A site made of loops presents a binder with a mixed chemical surface. On this target, a PAAR domain-containing protein from Enterobacterales, aromatic and aliphatic side chains lie among acidic residues and exposed backbone groups. The problem is to cover the greasy parts without taking water from the polar ones and leaving them unpaired.

Target sequence: MARRLARLGDKTIYGYVASATSSIIDGKKLALNGDRAWCNKCKGMFGIVGTARGWSEDSLFVGNGDRVACKCANNQVIATSDLFDE

Starting design, a helical minibinder of 93 residues: SPSKEEVEKFERKMEVFINSFEQLIKEYREKFEKAKGSPEEVERLKKKFRKELKGFLSFIRFVAKSFQEELAKKFLELVKILEKEAEEFLKSV

Nothing was measured in a lab: every structure, and the call on every effect, came from computational prediction.

In the starting model, binder helix 1 ran along target residues S23 to K29 and D82 to F84, while helix 2 set hydrophobic side chains against a patch that included target I24, G54, F61 and F84. Each mutant was built on the current lead, the best design up to that point, and compared with it.

## Mutant 1: S20E, E52R, V63L

S20E, E52R and V63L in the binder were predicted to weaken binding greatly. Binder S20, on helix 1, had hydrogen-bonded to the backbone of target S23 and I25. On helix 2, E52 had only grazed the target, and V63 had rested on target F84. The mutant could not be placed reliably, so its contacts were unknown. A long, charged glutamate may fit poorly where a small hydroxyl met the backbone, but the substitutions were not separated. The starting design remained the current lead.

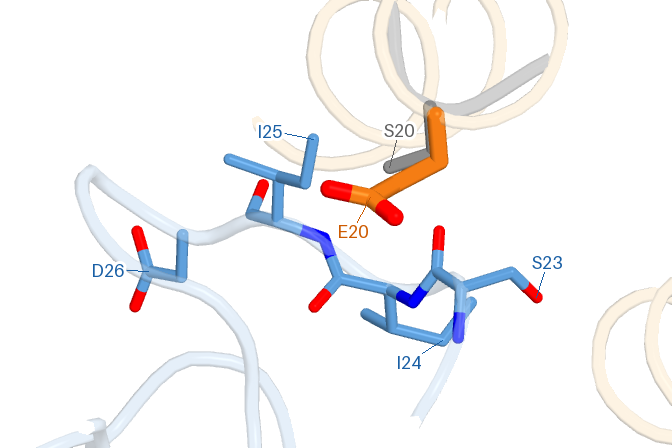
S20E near target S23, I24, I25 and D26, with the mutant laid onto the earlier pose, the old side chain gray, the new one orange and target residues blue. In every panel, a dashed line is a polar contact in that particular model; the description keeps to bonds found in a majority of the models.

## Mutant 2: L24M, S66K, S92T

With L24M, S66K and S92T made, binding was expected to be better. Binder position 24, on helix 1, brushed target S23 before and after, and position 92, on helix 3, stayed out of steady contact. On helix 2, K66 just reached target E86, where serine had lacked a partner. Binder R12 also lost its close approach to the like-charged target R7. More favorable electrostatics is a plausible reading, though the contacts changed little. All three substitutions were carried forward.

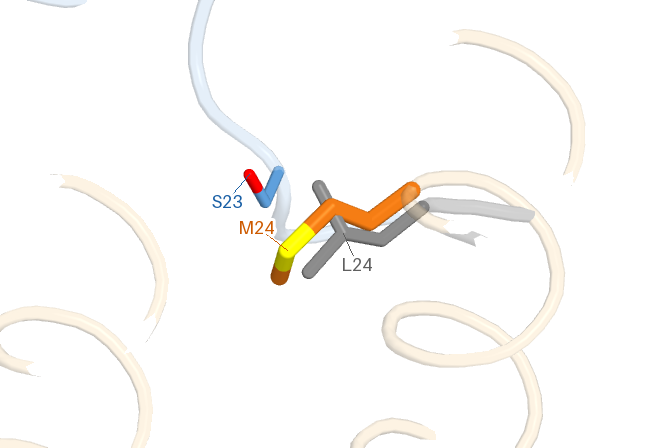
Binder L24M beside target S23.

## Mutant 3: R12K, F59D, F62N

R12K, F59D and F62N on the binder sent predicted binding far down against the current lead. Binder R12 had formed salt bridges with target D26 and D82, F59 had lain against target I24, G54, W55, F61 and F84, and F62 against target R53. No dependable pose emerged. Trading both rings for small polar groups, one charged, may have cost too much nonpolar contact, although R12K could also have contributed. The mutant was dropped.

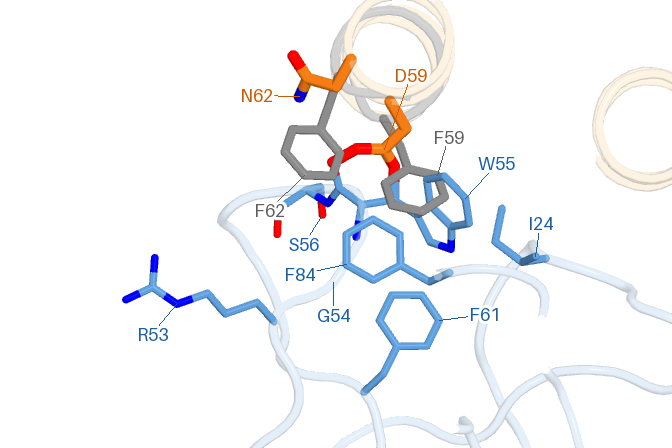
Binder F59D and F62N with target I24, R53, W55, F61 and F84.

## Mutant 4: F59M

The F59M mutant was classed as affinity-reducing in the prediction. Methionine kept the ring's contacts with target I24, W55 and F84 but lost G54 and F61. Helix 1 gained some contacts and lost others, including binder F17 against target I24, and binder R12 again approached target R7. The flexible thioether probably covered this patch less well than the flat ring. The current lead stood.

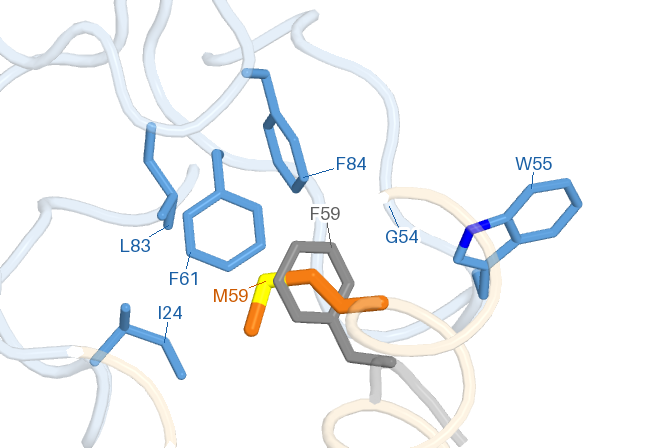
Binder F59M among target I24, G54, W55, F61 and F84.

## Mutant 5: E52L, S58N, F59N

E52L, S58N and F59N, all in binder helix 2, greatly strengthened modelled binding. N59 gave up the phenylalanine's contacts with target I24, G54, F61 and F84, instead lying against W55 and S56 and hydrogen-bonding to the S56 backbone. Binder L52 lost the glutamate's hydrogen bond to target S23, N58 only skimmed target S56, and binder K51 gained a salt bridge to target D58. An amide can both donate and accept hydrogen bonds, which may suit this loop's exposed backbone, though this mutant alone could not apportion the credit. It became the current lead.

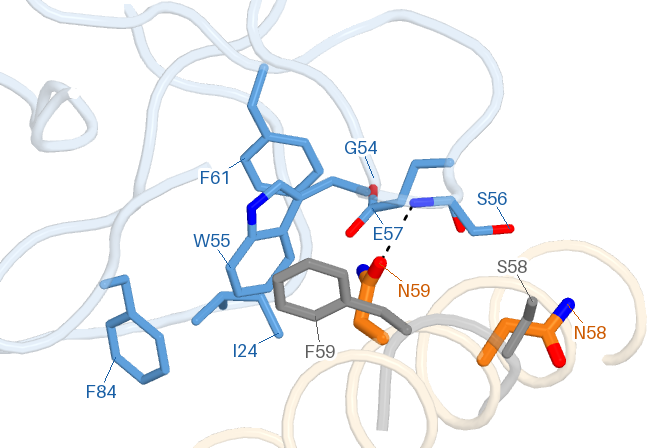
Binder F59N and S58N with target G54, W55, S56, E57 and F84.

## Mutant 6: E8K, N59F, K66S

Once E8K, N59F and K66S were made, binding was predicted to be much poorer. Binder position 8, on helix 1, had no steady contact either way. F59 returned to target G54, W55, F61 and F84, without the bond to S56. In the current lead, binder K66 had come to bond with the backbone of target D85 and E86 and form a salt bridge with D85, whereas S66 hardly reached E86. Either loss could have mattered, and nothing was kept.

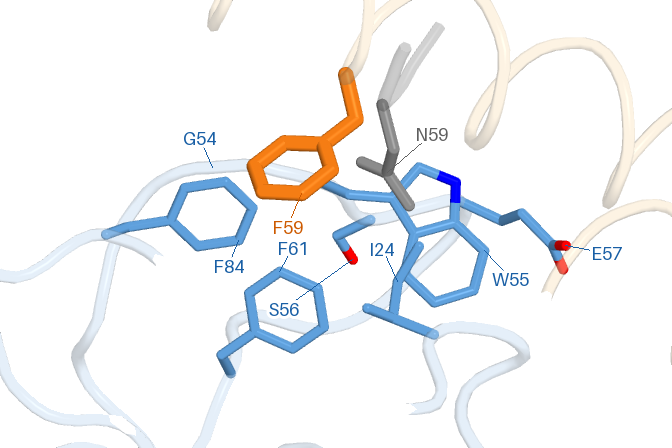
Binder N59F with target G54, W55, S56, F61 and F84.

## Mutant 7: N59F

N59F alone took computed binding far below that of the current lead. The ring spread across target I24, G54, W55, F61, L83 and F84, but the hydrogen bond to the S56 backbone disappeared. This isolated position 59 and suggested that a well-placed polar interaction was worth more here than broad hydrophobic contact. N59 was retained.

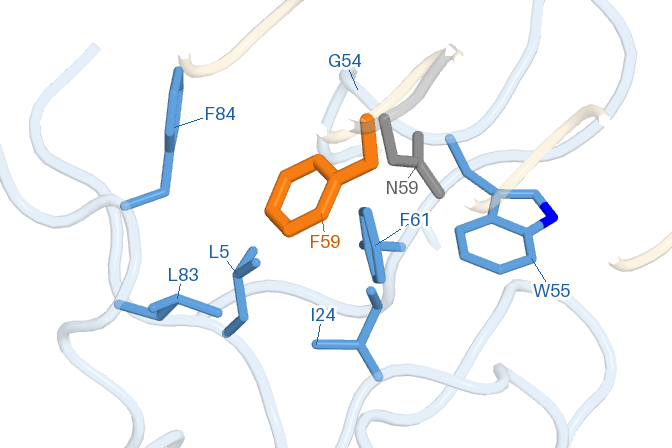
Binder N59F among target I24, W55, F61, L83 and F84.

## Mutant 8: K51R, G55N, N59E

The prediction classed K51R, G55N and N59E together as strongly affinity-reducing. Along binder helix 2, R51 preserved the salt bridge to target D58, and N55 met target W55 and bonded to its backbone, where glycine had only grazed S56. E59, however, left target W55 and S56 for F84. Glutamate lacks the amide's donor and is costly to bury beside a ring, which may have outweighed the added contacts. The mutant was set aside.

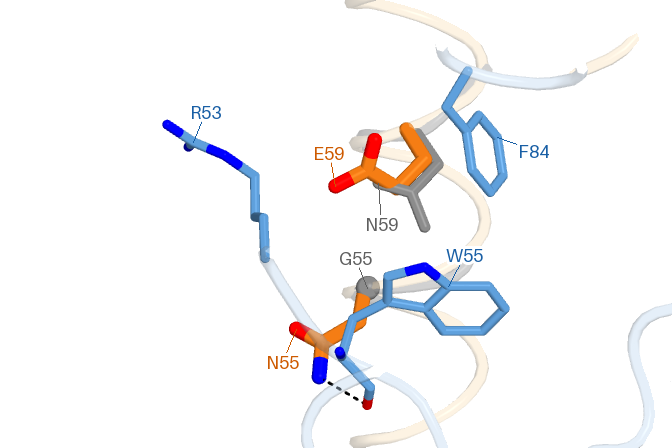
Binder N59E and G55N with target R53, W55 and F84, the old binder laid onto the new pose.

## Mutant 9: N59L

N59L in the binder was predicted to weaken binding sharply. Leucine touched target W55 and F84 but no longer engaged S56. Because it is close to asparagine in size and branching, yet has no side-chain hydrogen bonding, the result pointed to the amide chemistry as the useful feature. The current lead was unchanged.

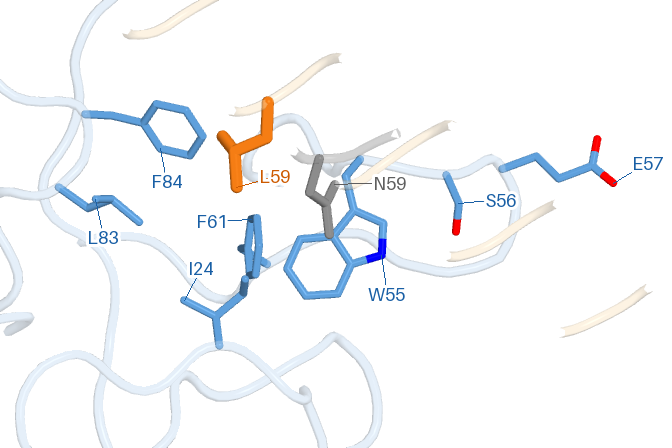
Binder N59L near target W55, S56 and F84.

## Mutant 10: V16A, S20T, L52A

With V16A, S20T and L52A, binding was expected to be far poorer. On helix 1, binder V16 had leaned on target F84, while A16 met D26 and L83. T20 kept the bond to the target I25 backbone and added contact with I24, and A52 lost the leucine's faint contacts. The smaller alanine or the branched threonine may have changed how helix 1 sat, but the contacts did not clearly explain so large a drop. None was adopted.

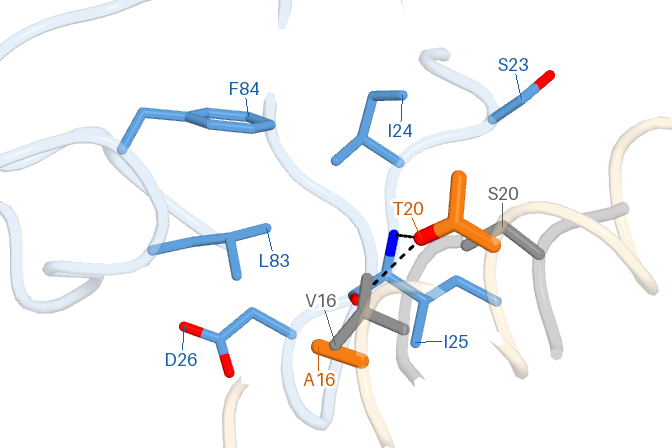
Binder V16A and S20T with target I24, I25, D26, L83 and F84.

## Mutant 11: R12A, S20R, F62L

R12A, S20R and F62L on the binder put predicted binding far below the current lead's. Binder R12 had paired with target D82, S20 had bonded to the I25 backbone, and F62 had covered target G54, W55 and E86. The mutant had no trustworthy pose. A lost charge, crowding at position 20 and a missing ring were all possible causes. The current lead held.

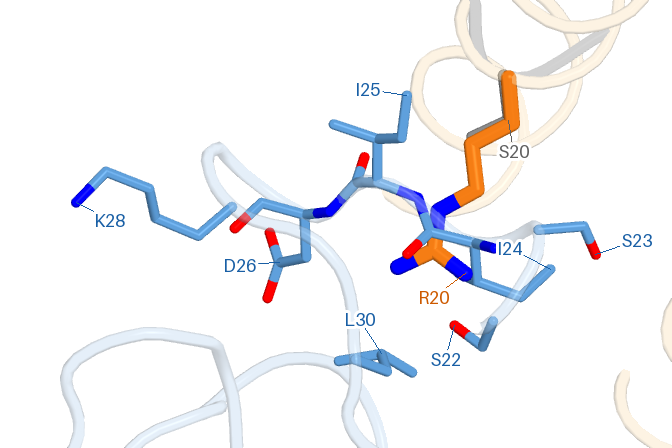
Binder S20R near target S23, I24, I25 and D26, the mutant laid onto the earlier pose.

## Mutant 12: F17D, G55N, F62G

The mutant carrying F17D, G55N and F62G was computed to be strongly affinity-reducing. Binder F17, on helix 1, had rested against target F84, G55 had sat near S56, and F62 had covered G54, W55 and E86. New contacts could not be assigned with confidence. Removing a ring from each interface helix, and putting a carboxylate in place of one, probably undermined the hydrophobic contact. The mutant was discarded.

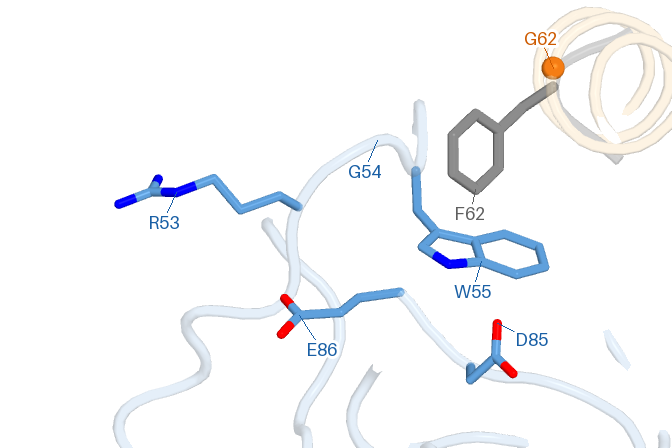
Binder F62G near target G54, W55 and E86, the mutant laid onto the earlier pose.

## Mutant 13: N59T, F62N, K66H

N59T, F62N and K66H in the binder greatly weakened modelled binding. T59 still touched target W55 but made no bond to S56, suggesting that polarity without the right reach was insufficient. N62 and H66 had no steady contacts, so the ring's cover of target W55 and the lysine's bonds to D85 and E86 were gone. Successive turns of helix 2 had lost contacts together, and no single substitution could be blamed. None was kept.

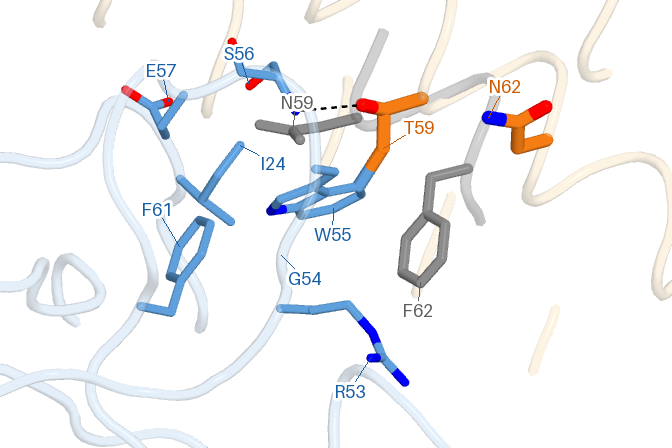
Binder N59T and F62N with target R53, G54, W55 and S56.

## Mutant 14: R12F

With R12F alone, binding was predicted to be much poorer. The arginine had formed a salt bridge with target D82 and lain against L83, while phenylalanine scarcely reached either. The bridge between binder K51 and target D58 also vanished. Arginine seemed to suit this spot by offering a charged tip to the acid and an aliphatic stem to the leucine. R12 stayed.

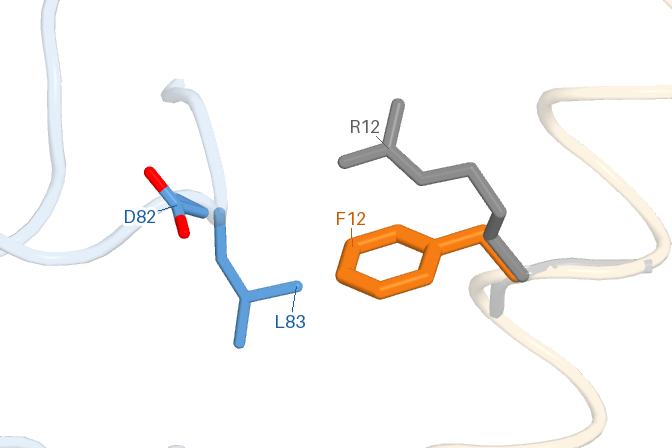
Binder R12F with target D82 and L83, the old binder laid onto the new pose.

## Mutant 15: K13A, S20N, F62W

K13A, S20N and F62W on the binder drove computed binding steeply down from the current lead. Binder K13, on helix 1, had touched target L83 and F84 and bonded to the L83 backbone. S20 had bonded to target I25, and F62 had met G54, W55 and E86. No reliable arrangement was found for the mutant. The larger side chains at 20 and 62 may have crowded the interface, but this was not isolated. The combination was dropped.

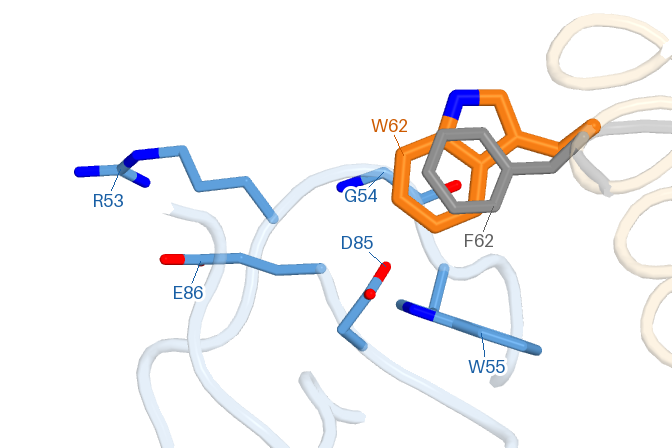
Binder F62W near target G54, W55 and E86, the mutant laid onto the earlier pose.

## Mutant 16: K9R, N59H, F62V

K9R, N59H and F62V were together predicted to be strongly affinity-reducing. Binder K9, on helix 1, had only brushed target L83, whereas N59 and F62 had engaged the target loop around W55. The pose was too uncertain to read. Histidine may not reproduce the amide's geometry, and valine has much less reach than phenylalanine. The current lead stood.

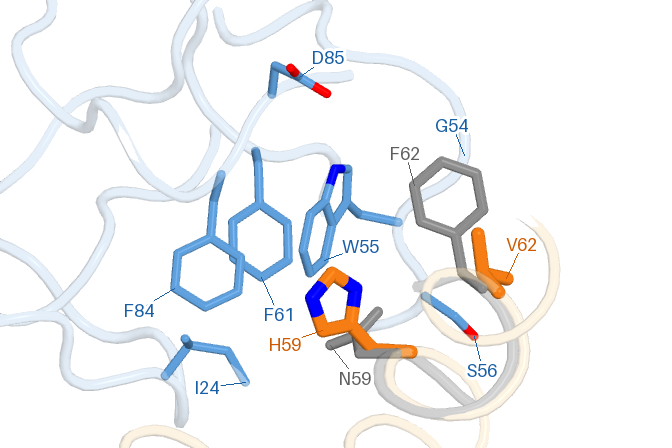
Binder N59H and F62V near target G54, W55 and S56, the mutant laid onto the earlier pose.

## Mutant 17: K13E, K51D, F56L

K13E, K51D and F56L in the binder were computed to weaken binding severely. Binder K13 had contacted target L83 and F84, K51 had paired with target D58, and F56, on helix 2, had rested on target I24. The mutant could not be positioned with confidence. Reversing both charges near an acidic surface plausibly caused repulsion, and the lost ring may have added to the cost. Nothing was carried forward.

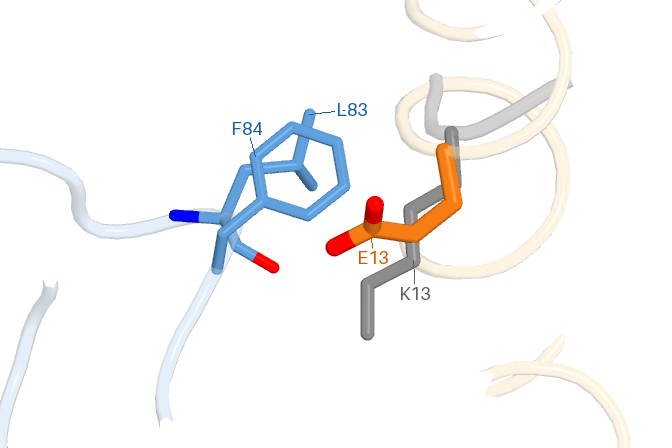
Binder K13E near target L83 and F84, the mutant laid onto the earlier pose.

## Mutant 18: K13A

With K13A made alone, binding was expected to be better. Alanine lost the hydrogen bond to the target L83 backbone but stayed against L83 and F84. Binder K9 now settled onto target L83, and binder L52 onto target E57. A small side chain may have allowed a closer fit, and the result suggested that mutant 15 had suffered from its other substitutions. K13A was kept.

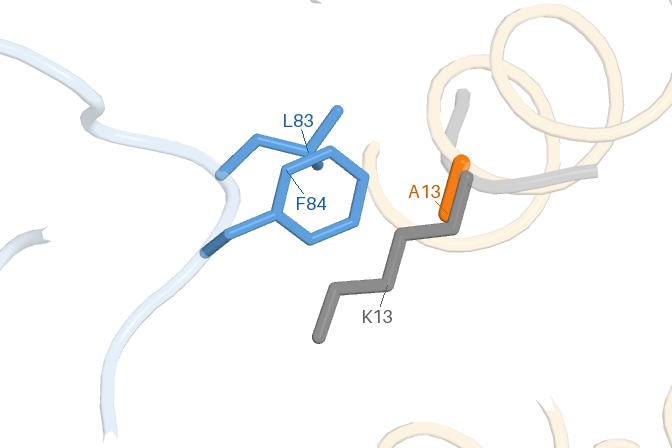
Binder K13A with target L83 and F84.

## The resulting design

Mutant 18 was the best design overall, with predicted binding far better than the start and a confidently modelled interface. It carried K13A, L24M, E52L, S58N, F59N, S66K and S92T.

Final sequence: SPSKEEVEKFERAMEVFINSFEQMIKEYREKFEKAKGSPEEVERLKKKFRKLLKGFLNNIRFVAKKFQEELAKKFLELVKILEKEAEEFLKTV

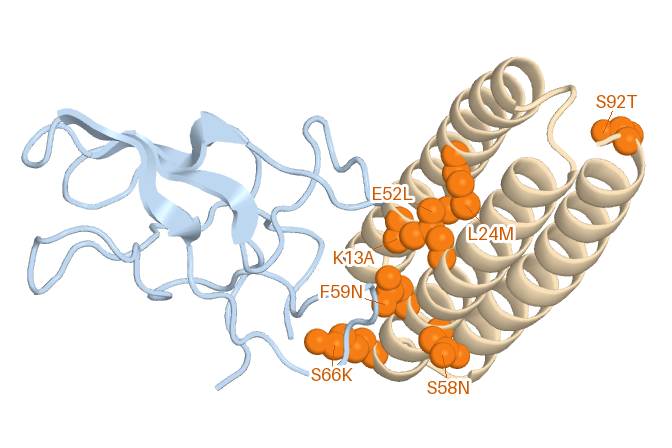
The whole final complex, with the target pale blue, the binder pale orange and side chains that differ from the start as orange spheres.

## What the predictions favor

On binder helix 2, the clearest preference was asparagine at 59, lying against target W55 and bonding to the S56 backbone. Phenylalanine and leucine were each much worse in its place. Around it, the favored design had aromatic F56 on target I24, F62 and V63 on target W55, and lysines at 51 and 66 paired with target D58 and D85. Those positions were changed only in combinations, so their individual value is less certain.

On helix 1, the predictions favored arginine at 12 for target D82 and L83, and alanine over lysine at 13. Hydrophobic V16 and F17 covered target F84, and a small serine at 20 met the I25 backbone. Every mutant that replaced S20 or F62 fared much worse, though always alongside other substitutions.

The predictions argue against enlarging position 20, stripping the rings at 17, 56 and 62, or putting acids at the interface. They also argue against adding hydrophobic bulk at 59, where a short amide can pair with the target's backbone.